Target, a bacterial acylphosphatase: MNAPASVRATVYGRVQGVFFRAFVEERAQQLGLRGYVRNLPSGNVEVVAEGERERVEKLVEYLKMGPPAARVSRVETTWSEYTGNYSRFRVRY

Starting antibody Fv, VH and VL: VH: EVQLVQSGAEVKKPGESLKISCKGSGYTFTKYAIGWVRQMPGKGLEWMGIILPQFDFTRYSPSFQGQVTISADKSISTAYLQWSSLKASDTAMYYCARQSDDPDPSPTFEYWGQGTLVTVSS VL: QSVLTQPPSVSGAPGQRVTISCTGSSSNNIGGSDVHWYQQLPGTAPKLLIYGNNERPSGVPDRFSGSKSGTSASLAITGLQSEDEADYYCQSYDNLSDIIVFGGGTKLTVL

Folding the sequences together gives this model.
Amino acid sequence: MNAPASVRATVYGRVQGVFFRAFVEERAQQLGLRGYVRNLPSGNVEVVAEGERERVEKLVEYLKMGPPAARVSRVETTWSEYTGNYSRFRVRY
Amino acid sequence: EVQLVQSGAEVKKPGESLKISCKGSGYTFTKYAIGWVRQMPGKGLEWMGIILPQFDFTRYSPSFQGQVTISADKSISTAYLQWSSLKASDTAMYYCARQSDDPDPSPTFEYWGQGTLVTVSS
Amino acid sequence: QSVLTQPPSVSGAPGQRVTISCTGSSSNNIGGSDVHWYQQLPGTAPKLLIYGNNERPSGVPDRFSGSKSGTSASLAITGLQSEDEADYYCQSYDNLSDIIVFGGGTKLTVL
């Protein structure tokens, strides 16, 4: 794995009930990333993604766009060391 | 004017392949998701799945996952619904519908195609 | 099973009020997602009738109204007219499975 990275992202806006988690799961899997996406009680979405830095950065760009029905107001990220704690990328309920 | 124009009625035999189309006009095609809805004779509406052409993202109803393929060709503003091997139980009316781009309220289908009747019989 | 339950049929005389219910399970969670309604006249494609629980698109008469409470939604039609004879479907979004769900449909007969 070249340039391993980990991110925790909080996606703010009207982002639940608009296929957001399914969209993120598909994009992350296509990028070969590991981690999870889940709905927060606040109405926001949390994403944890690990993999090659460039691919994690691409996922964050997808989070900022979202699917058309979503209205993303802000994406807040915290970068950290790759942990290797995830075997795949999944929606977490 | 937003329009969704579907391909014409089809009469097919079991085991044949089929690809039906839904052409969008009067709007920016890549900006909106297109859903496919089945209505079997005398029955209700069934959501089959949706495609978001901008990202080539699809989401299928569990009942239809692996049974059909939803795709789009952005260059001609057209969505497709496709079977590799038709069954008699695929006899139905098939609608395409454009999903709203406004998250408030949650997803609606404000524009519908005229429907494509597919008849599968021996 | 992501199912929205509607009565199979309802009927009313001209001028009367009828209601059509749409009930979700806790897993569909109508309380967590908006409910939309579609009218399908015989031989035609569905038409958006009510969105966002209670909003009317331009051109829909105000005798059509919607409401939502808990896991149930309702479409009300007042001043019933013969042209209201159609099939009516509720639709919502299932937050547990991230899919669109339609109700089974209700046939309205005007007597």

The site centres on target F19, in a loop running from R14 into a helix that carries R21, A22, F23, E26 and R27. It also includes target Y62 and M65, the loop from G66 to R71, and the C-terminal Y93. Numbering is sequential along each chain, and binder residues always carry VH or VL.

At the start, VH W47, VH I50, VH R59, VL Y93 and VL I100 surround target F19. In CDR-H2, VH F55 and VH F57 lie against the helix. CDR-H3 reaches target R14 and R71, and CDR-L3 holds target R21. All structures and binding effects here are computed predictions, not measurements.

The first variant, VL L96->N, is predicted to be beneficial and is kept. This CDR-L3 position only grazes target Y93 with either side chain, so the contacts don't explain the gain. A polar amide may simply suit the edge of the interface better than a leucine with little to cover.

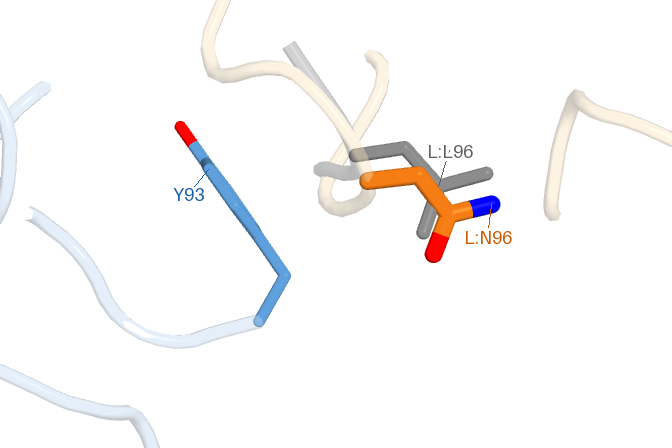
VL L96->N beside target Y93, with the old side chain in gray, the new one in orange and the target in blue. The close-ups each come from a single predicted structure, whose polar contacts are dashed; only those that persist from model to model count as bonds in the text.

Combining VH L52->F, VH D101->G, VH P103->G and VH P107->V improves predicted binding, and all four carry forward. The phenylalanine keeps the leucine's contacts with target P67 and P68 and adds F19, while the valine settles against F19, which the proline only brushed. The glycines give up a hydrogen bond to target R71 and packing around R14, A69 and R71. VH D102 gains a salt bridge to target R71 as VH D104 loses one to R14. Better burial of target F19 may help, but no edit is isolated.

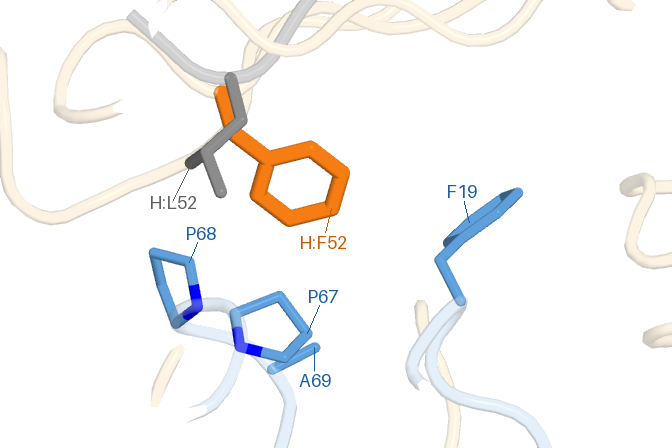
VH L52->F with target F19, P67, P68 and A69.

With VH F52->V, VH D102->Y, VH S106->T and VL Y93->L, the prediction falls far behind the best design so far. No reliable pose emerges, so only the old contacts can guide us. The edits remove two rings from around target F19, the hydroxyl that bonds to its backbone, and the charge paired with target R71. Any of these could matter.

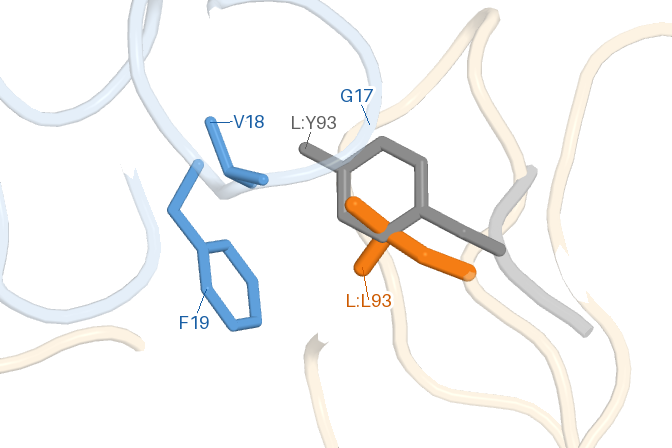
VL Y93->L with target G17, V18 and F19.

VH F55->P, VL Y93->L and VL I99->L together are predicted to be strongly deleterious, and the complex cannot be placed with confidence. VH F55 normally lies against target F23, Y62, M65 and P68. Proline is unlikely to cover that hydrophobic patch and also constrains the backbone, though the simultaneous loss of VL Y93 keeps the blame uncertain.

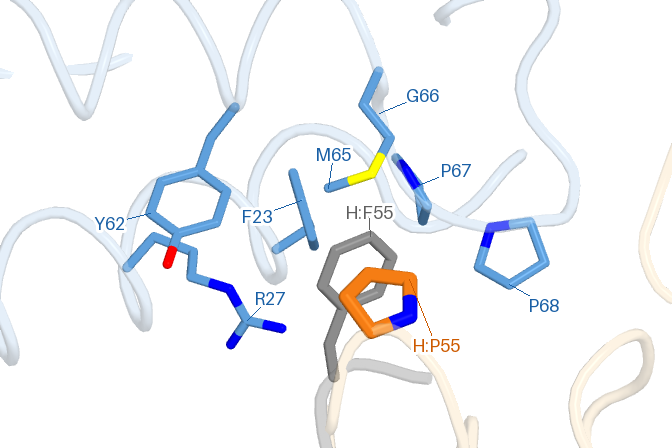
VH F55->P with target F23, R27, Y62, M65 and P68.

The variant carrying VH Q54->W, VH Q99->I and VH P105->W comes out behind in the prediction. VH W54 finds no stable partner, and VH I99 loses the glutamine's contact with target A69. VH W105 exchanges packing against target R14 for a backbone hydrogen bond, and the bridge from VH D102 to target R71 disappears. Neither large ring gains a surface to rest on.

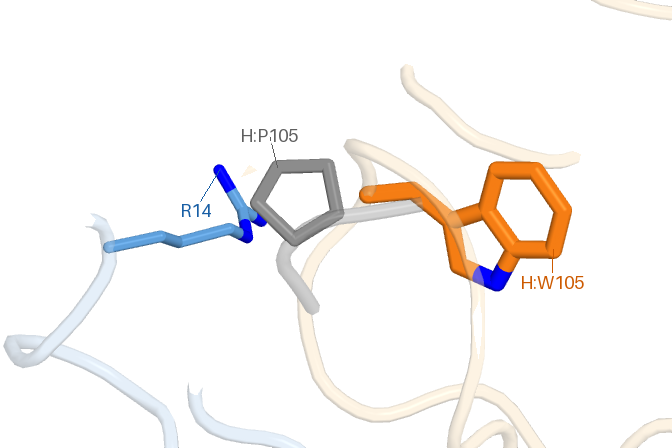
VH P105->W near target R14, with the old binder laid onto the new pose.

Next, VH G103->D, VL Y93->M and VL N96->W sharply reduce predicted binding. Methionine still touches target G17 and F19 but cannot make the tyrosine's hydrogen bond to the F19 backbone. The aspartate only skims target R71, which loses its bridge to VH D102. The tryptophan contacts target R21 and Y93, while VL D98 loses its hydrogen bond to the latter. Even a new salt bridge from VL D34 to target R14 does not rescue the set.

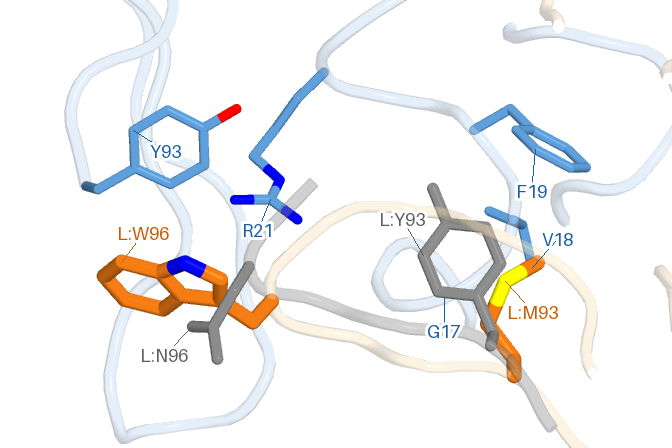
VL Y93->M and VL N96->W with target G17, F19, R21 and Y93.

VH F52->L with VH F57->M and VL I99->L comes out far behind in the prediction, without a trustworthy pose. In the best design so far, VH F57 spans target A22, F23 and E26, and a flexible methionine may replace that flat ring poorly. This is only an inference, since the other two edits change residues near target F19.

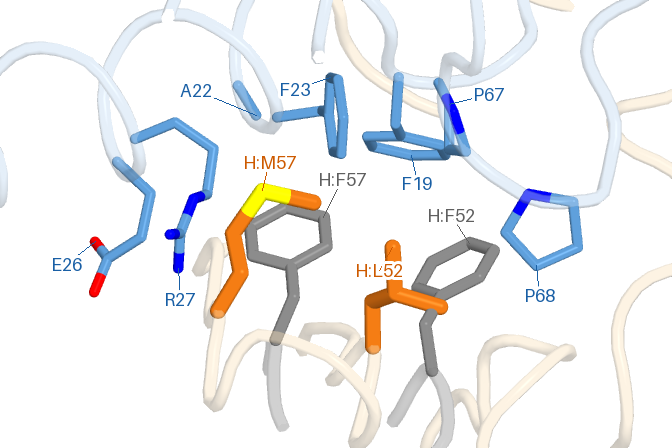
VH F57->M and VH F52->L with target F19, A22, F23, E26, P67 and P68.

On its own, VL N28->Y is predicted to be neutral and is not kept. Neither side chain at this CDR-L1 position makes lasting contact with the target. VH F55 slips off target P68 at no evident cost, suggesting that this particular contact is dispensable.

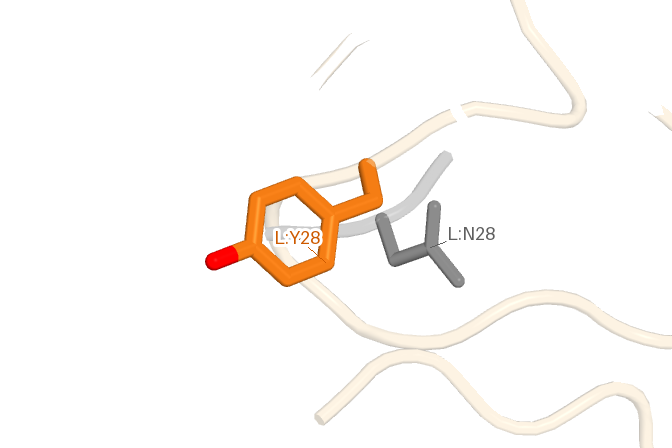
VL N28->Y, with no target residue close enough to draw.

For VH Q99->L, VL N96->R and VL D98->E, predicted binding is reduced. The longer glutamate keeps the salt bridge to target R21, lies against F19, R21 and A22, and bonds to the backbone of the last two, but it drops the hydrogen bond to target Y93. The leucine leaves target A69, and the arginine makes only glancing contacts. CDR-H3 gains backbone hydrogen bonds to target P68 while losing the R71 bridge. A busier interface is not necessarily a better one.

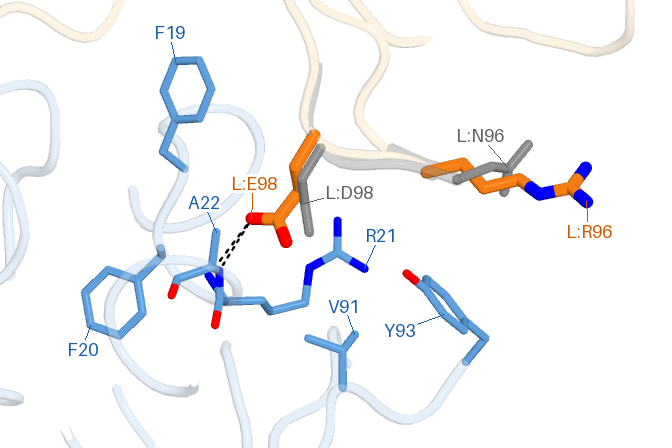
VL D98->E and VL N96->R with target F19, R21, A22 and Y93.

Pairing VH F52->L with VH S106->D is predicted to be strongly deleterious. Leucine holds target P67 and P68 but no longer reaches F19. The serine sat lightly by target G17 and V18, whereas the aspartate finds no steady partner, and VH D102 lets go of target R71. In this version of the loop, an unpaired charge on top of lost packing may be the cost.

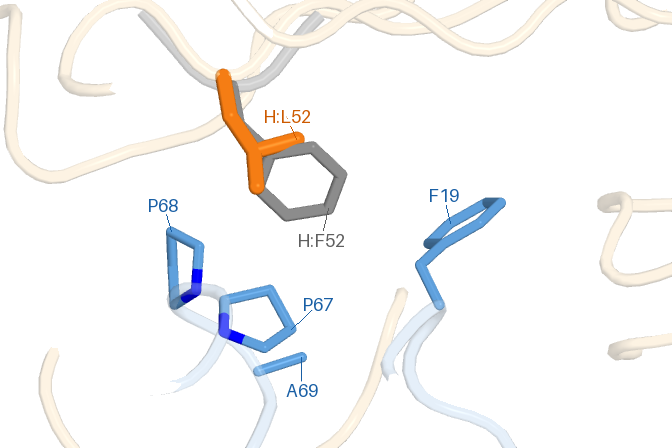
VH F52->L with target F19, P67, P68 and A69.

VH F55->H, VL N95->R and VL S97->D leave predicted binding greatly reduced. Histidine retains target F23, P68 and the backbone bond to R27, but trades Y62 and M65 for G66 and P67. The arginine adds a hydrogen bond to target Q16, the aspartate engages nothing, and VL D98 loses its bond to target Y93. A smaller, more polar ring plausibly suits the hydrophobic patch less well, though it is not tested alone.

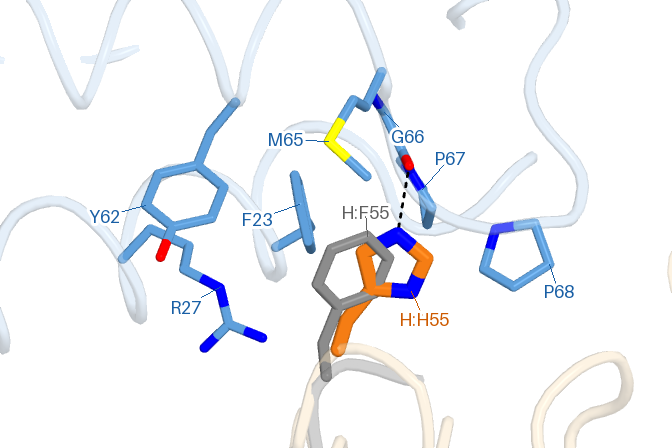
VH F55->H with target F23, R27, Y62, M65 and G66 to P68.

VH P105->V with VH S106->D comes out ahead in the prediction and becomes the best design so far. This time the aspartate forms a salt bridge with target R14 and rests against G17, while the valine only brushes the arginine that the proline leaned on. VL D34 also pairs with target R14, VH V107 makes a backbone-to-backbone hydrogen bond with target G17, and VL D98 closes against target Y93.

The same aspartate had no partner when it came with VH F52->L and sat next to proline. Removing the proline may let the loop bring it into position. The bridge from VH D102 to target R71 is lost here too, so it is evidently not essential.

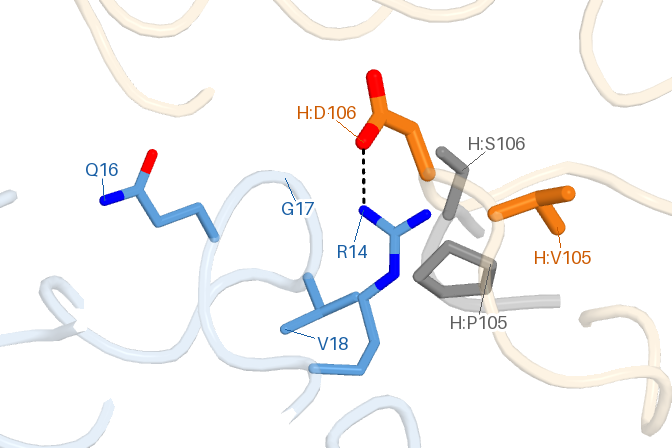
VH S106->D and VH P105->V with target R14, Q16, G17 and V18.

Adding VH G103->D and VL Y93->F puts the design far behind in the prediction. Phenylalanine preserves the contacts with target G17 and F19, but loses V18 and has no hydroxyl for the F19 backbone. The aspartate lies against target R71 without forming a salt bridge. The missing hydrogen bond is a tempting explanation, but replacing the glycine could matter as much.

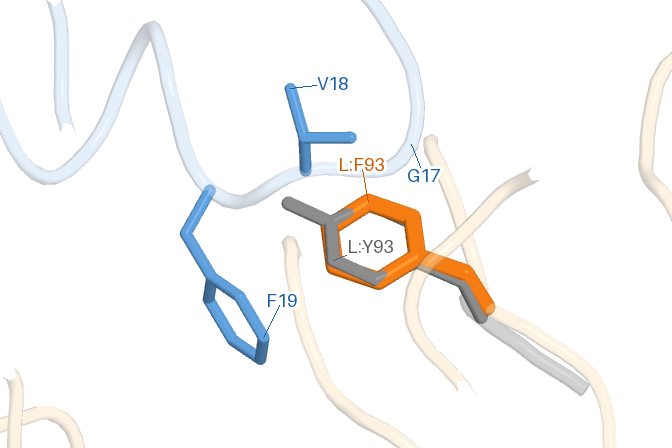
VL Y93->F with target G17, V18 and F19.

The set VH F52->L, VH Q99->I and VL E55->K is predicted to be beneficial, and all three are kept. Restoring the original leucine retains target P67 and P68 but gives up F19 and A69. The isoleucine also leaves target A69, and neither VL E55 nor VL K55 steadily touches the target. The contacts don't account for this gain, although they show that VH F52 is not required in this background.

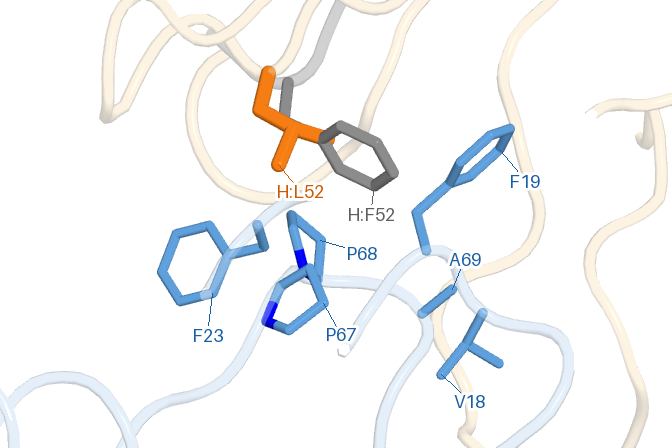
VH F52->L with target V18, F19, F23, P67, P68 and A69.

With VL S97->L and VL D98->E, predicted binding is reduced. Glutamate again keeps the target R21 bridge and gains contacts around F19 and A22, at the expense of both the hydrogen bond and the packing with target Y93. The leucine loses the serine's faint touch on that same tyrosine. Both variants with this glutamate fall behind, suggesting that the shorter aspartate fits better between target R21 and Y93.

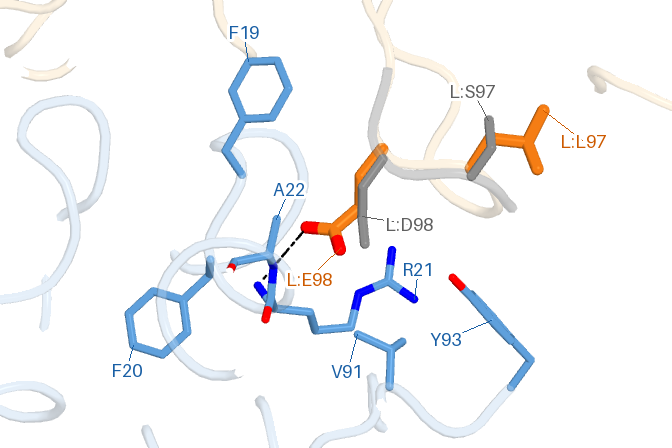
VL D98->E and VL S97->L with target F19, R21, A22 and Y93.

Introducing two acids, VH G103->D and VL N95->D, is predicted to be strongly deleterious. The contacts change too little to say why: VL D95 keeps the backbone hydrogen bond to target R21, and VH D103 grazes target R71 where glycine also grazed R14, A69 and A70. Neither acid gains a salt bridge, so desolvating unpaired charges or losing glycine's flexibility may be responsible.

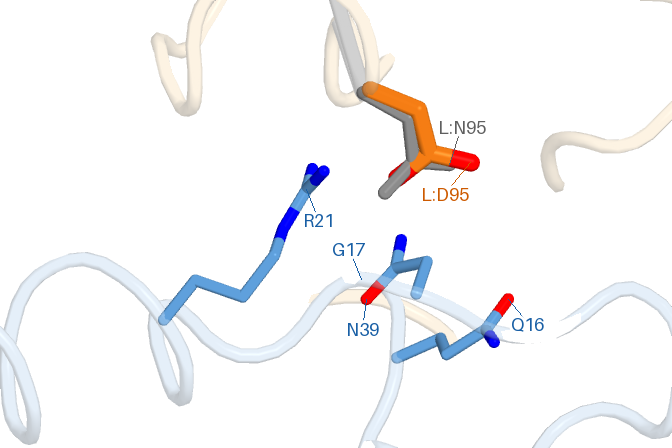
VL N95->D with target Q16, G17, R21 and N39.

VH R59->G, VH D106->L, VH V107->F and VL N96->V greatly reduce predicted binding and yield no dependable pose. The edits strip away a side chain lying on target F19 and A22 and remove an acid paired with target R14. They also put a bulky ring where valine fits against target V18 and F19, which may crowd the site.

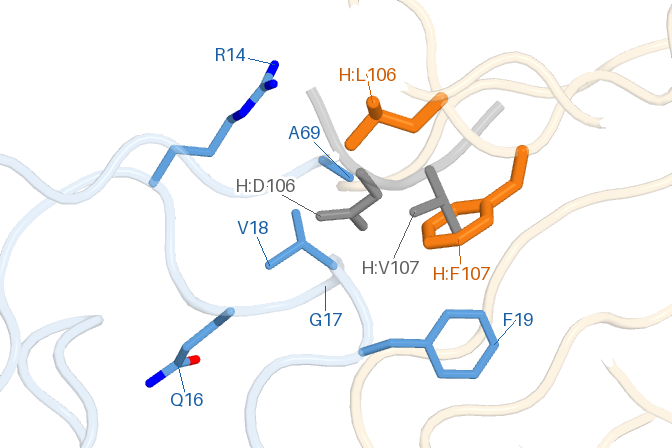
VH V107->F and VH D106->L with target R14, G17, V18 and F19.

The variant with VH V107->W, VL N96->Y, VL S97->V and VL D98->Y comes out far behind in the prediction, and the antibody docks differently. VH W107 now meets target Y86 and S87 instead of G17 to F19. VL Y98 sits on target N85 instead of R21 and Y93, and the other two new residues make no lasting contact. Extra bulk at the centre and the lost salt bridge may together disfavor the original pose.

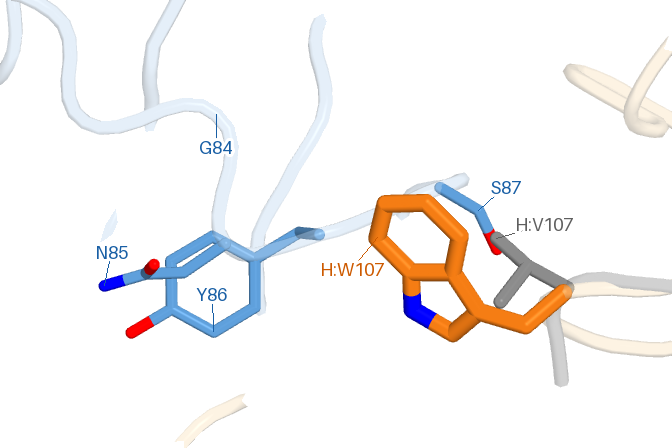
VH V107->W with target G84, N85, Y86 and S87, with the old binder laid onto the new pose.

The best design overall is the one produced by VH F52->L, VH Q99->I and VL E55->K: VH: EVQLVQSGAEVKKPGESLKISCKGSGYTFTKYAIGWVRQMPGKGLEWMGIILPQFDFTRYSPSFQGQVTISADKSISTAYLQWSSLKASDTAMYYCARISGDGDVDVTFEYWGQGTLVTVSS VL: QSVLTQPPSVSGAPGQRVTISCTGSSSNNIGGSDVHWYQQLPGTAPKLLIYGNNKRPSGVPDRFSGSKSGTSASLAITGLQSEDEADYYCQSYDNNSDIIVFGGGTKLTVL

It comes out far ahead of the start in the prediction, with a confidently modelled interface. Its net edits are VH Q99->I, VH D101->G, VH P103->G, VH P105->V, VH S106->D, VH P107->V, VL E55->K and VL L96->N.

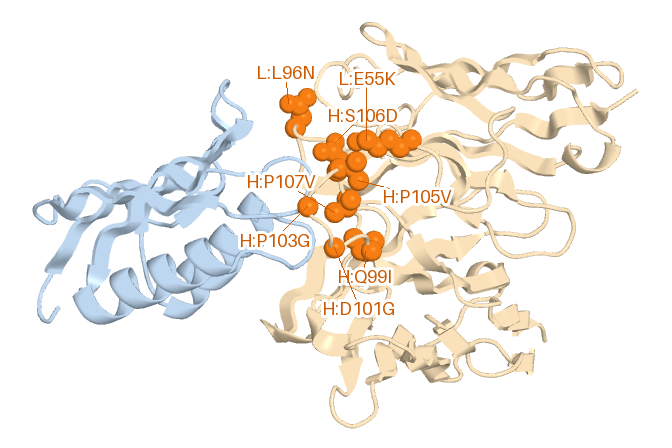
The whole final complex, with the target in pale blue, the binder in pale orange and side chains that differ from the start as orange spheres.

For this target, the predictions favor a largely hydrophobic enclosure for F19, built from VH W47, VH I50, VH R59, VL I100, a compact VH V107 and VL Y93, whose hydroxyl reaches the target backbone. They favor aromatic VH F55 and VH F57 over the patch around target F23, and a hydrophobic residue such as VH L52 on target P67 and P68, with the choice of leucine or phenylalanine apparently depending on context. Around that core they favor well-placed aspartates: VH D106 and VL D34 for target R14, presented alongside a CDR-H3 without its original prolines, and VL D98 for target R21 and Y93.

The predictions disfavor variants that replace VL Y93, VH F55 or VH F57, enlarge VH V107 to an aromatic, lengthen VL D98, or put aspartate in place of VH G103. Each of those edits comes with others, so treat them as patterns to avoid, with their individual costs still unknown.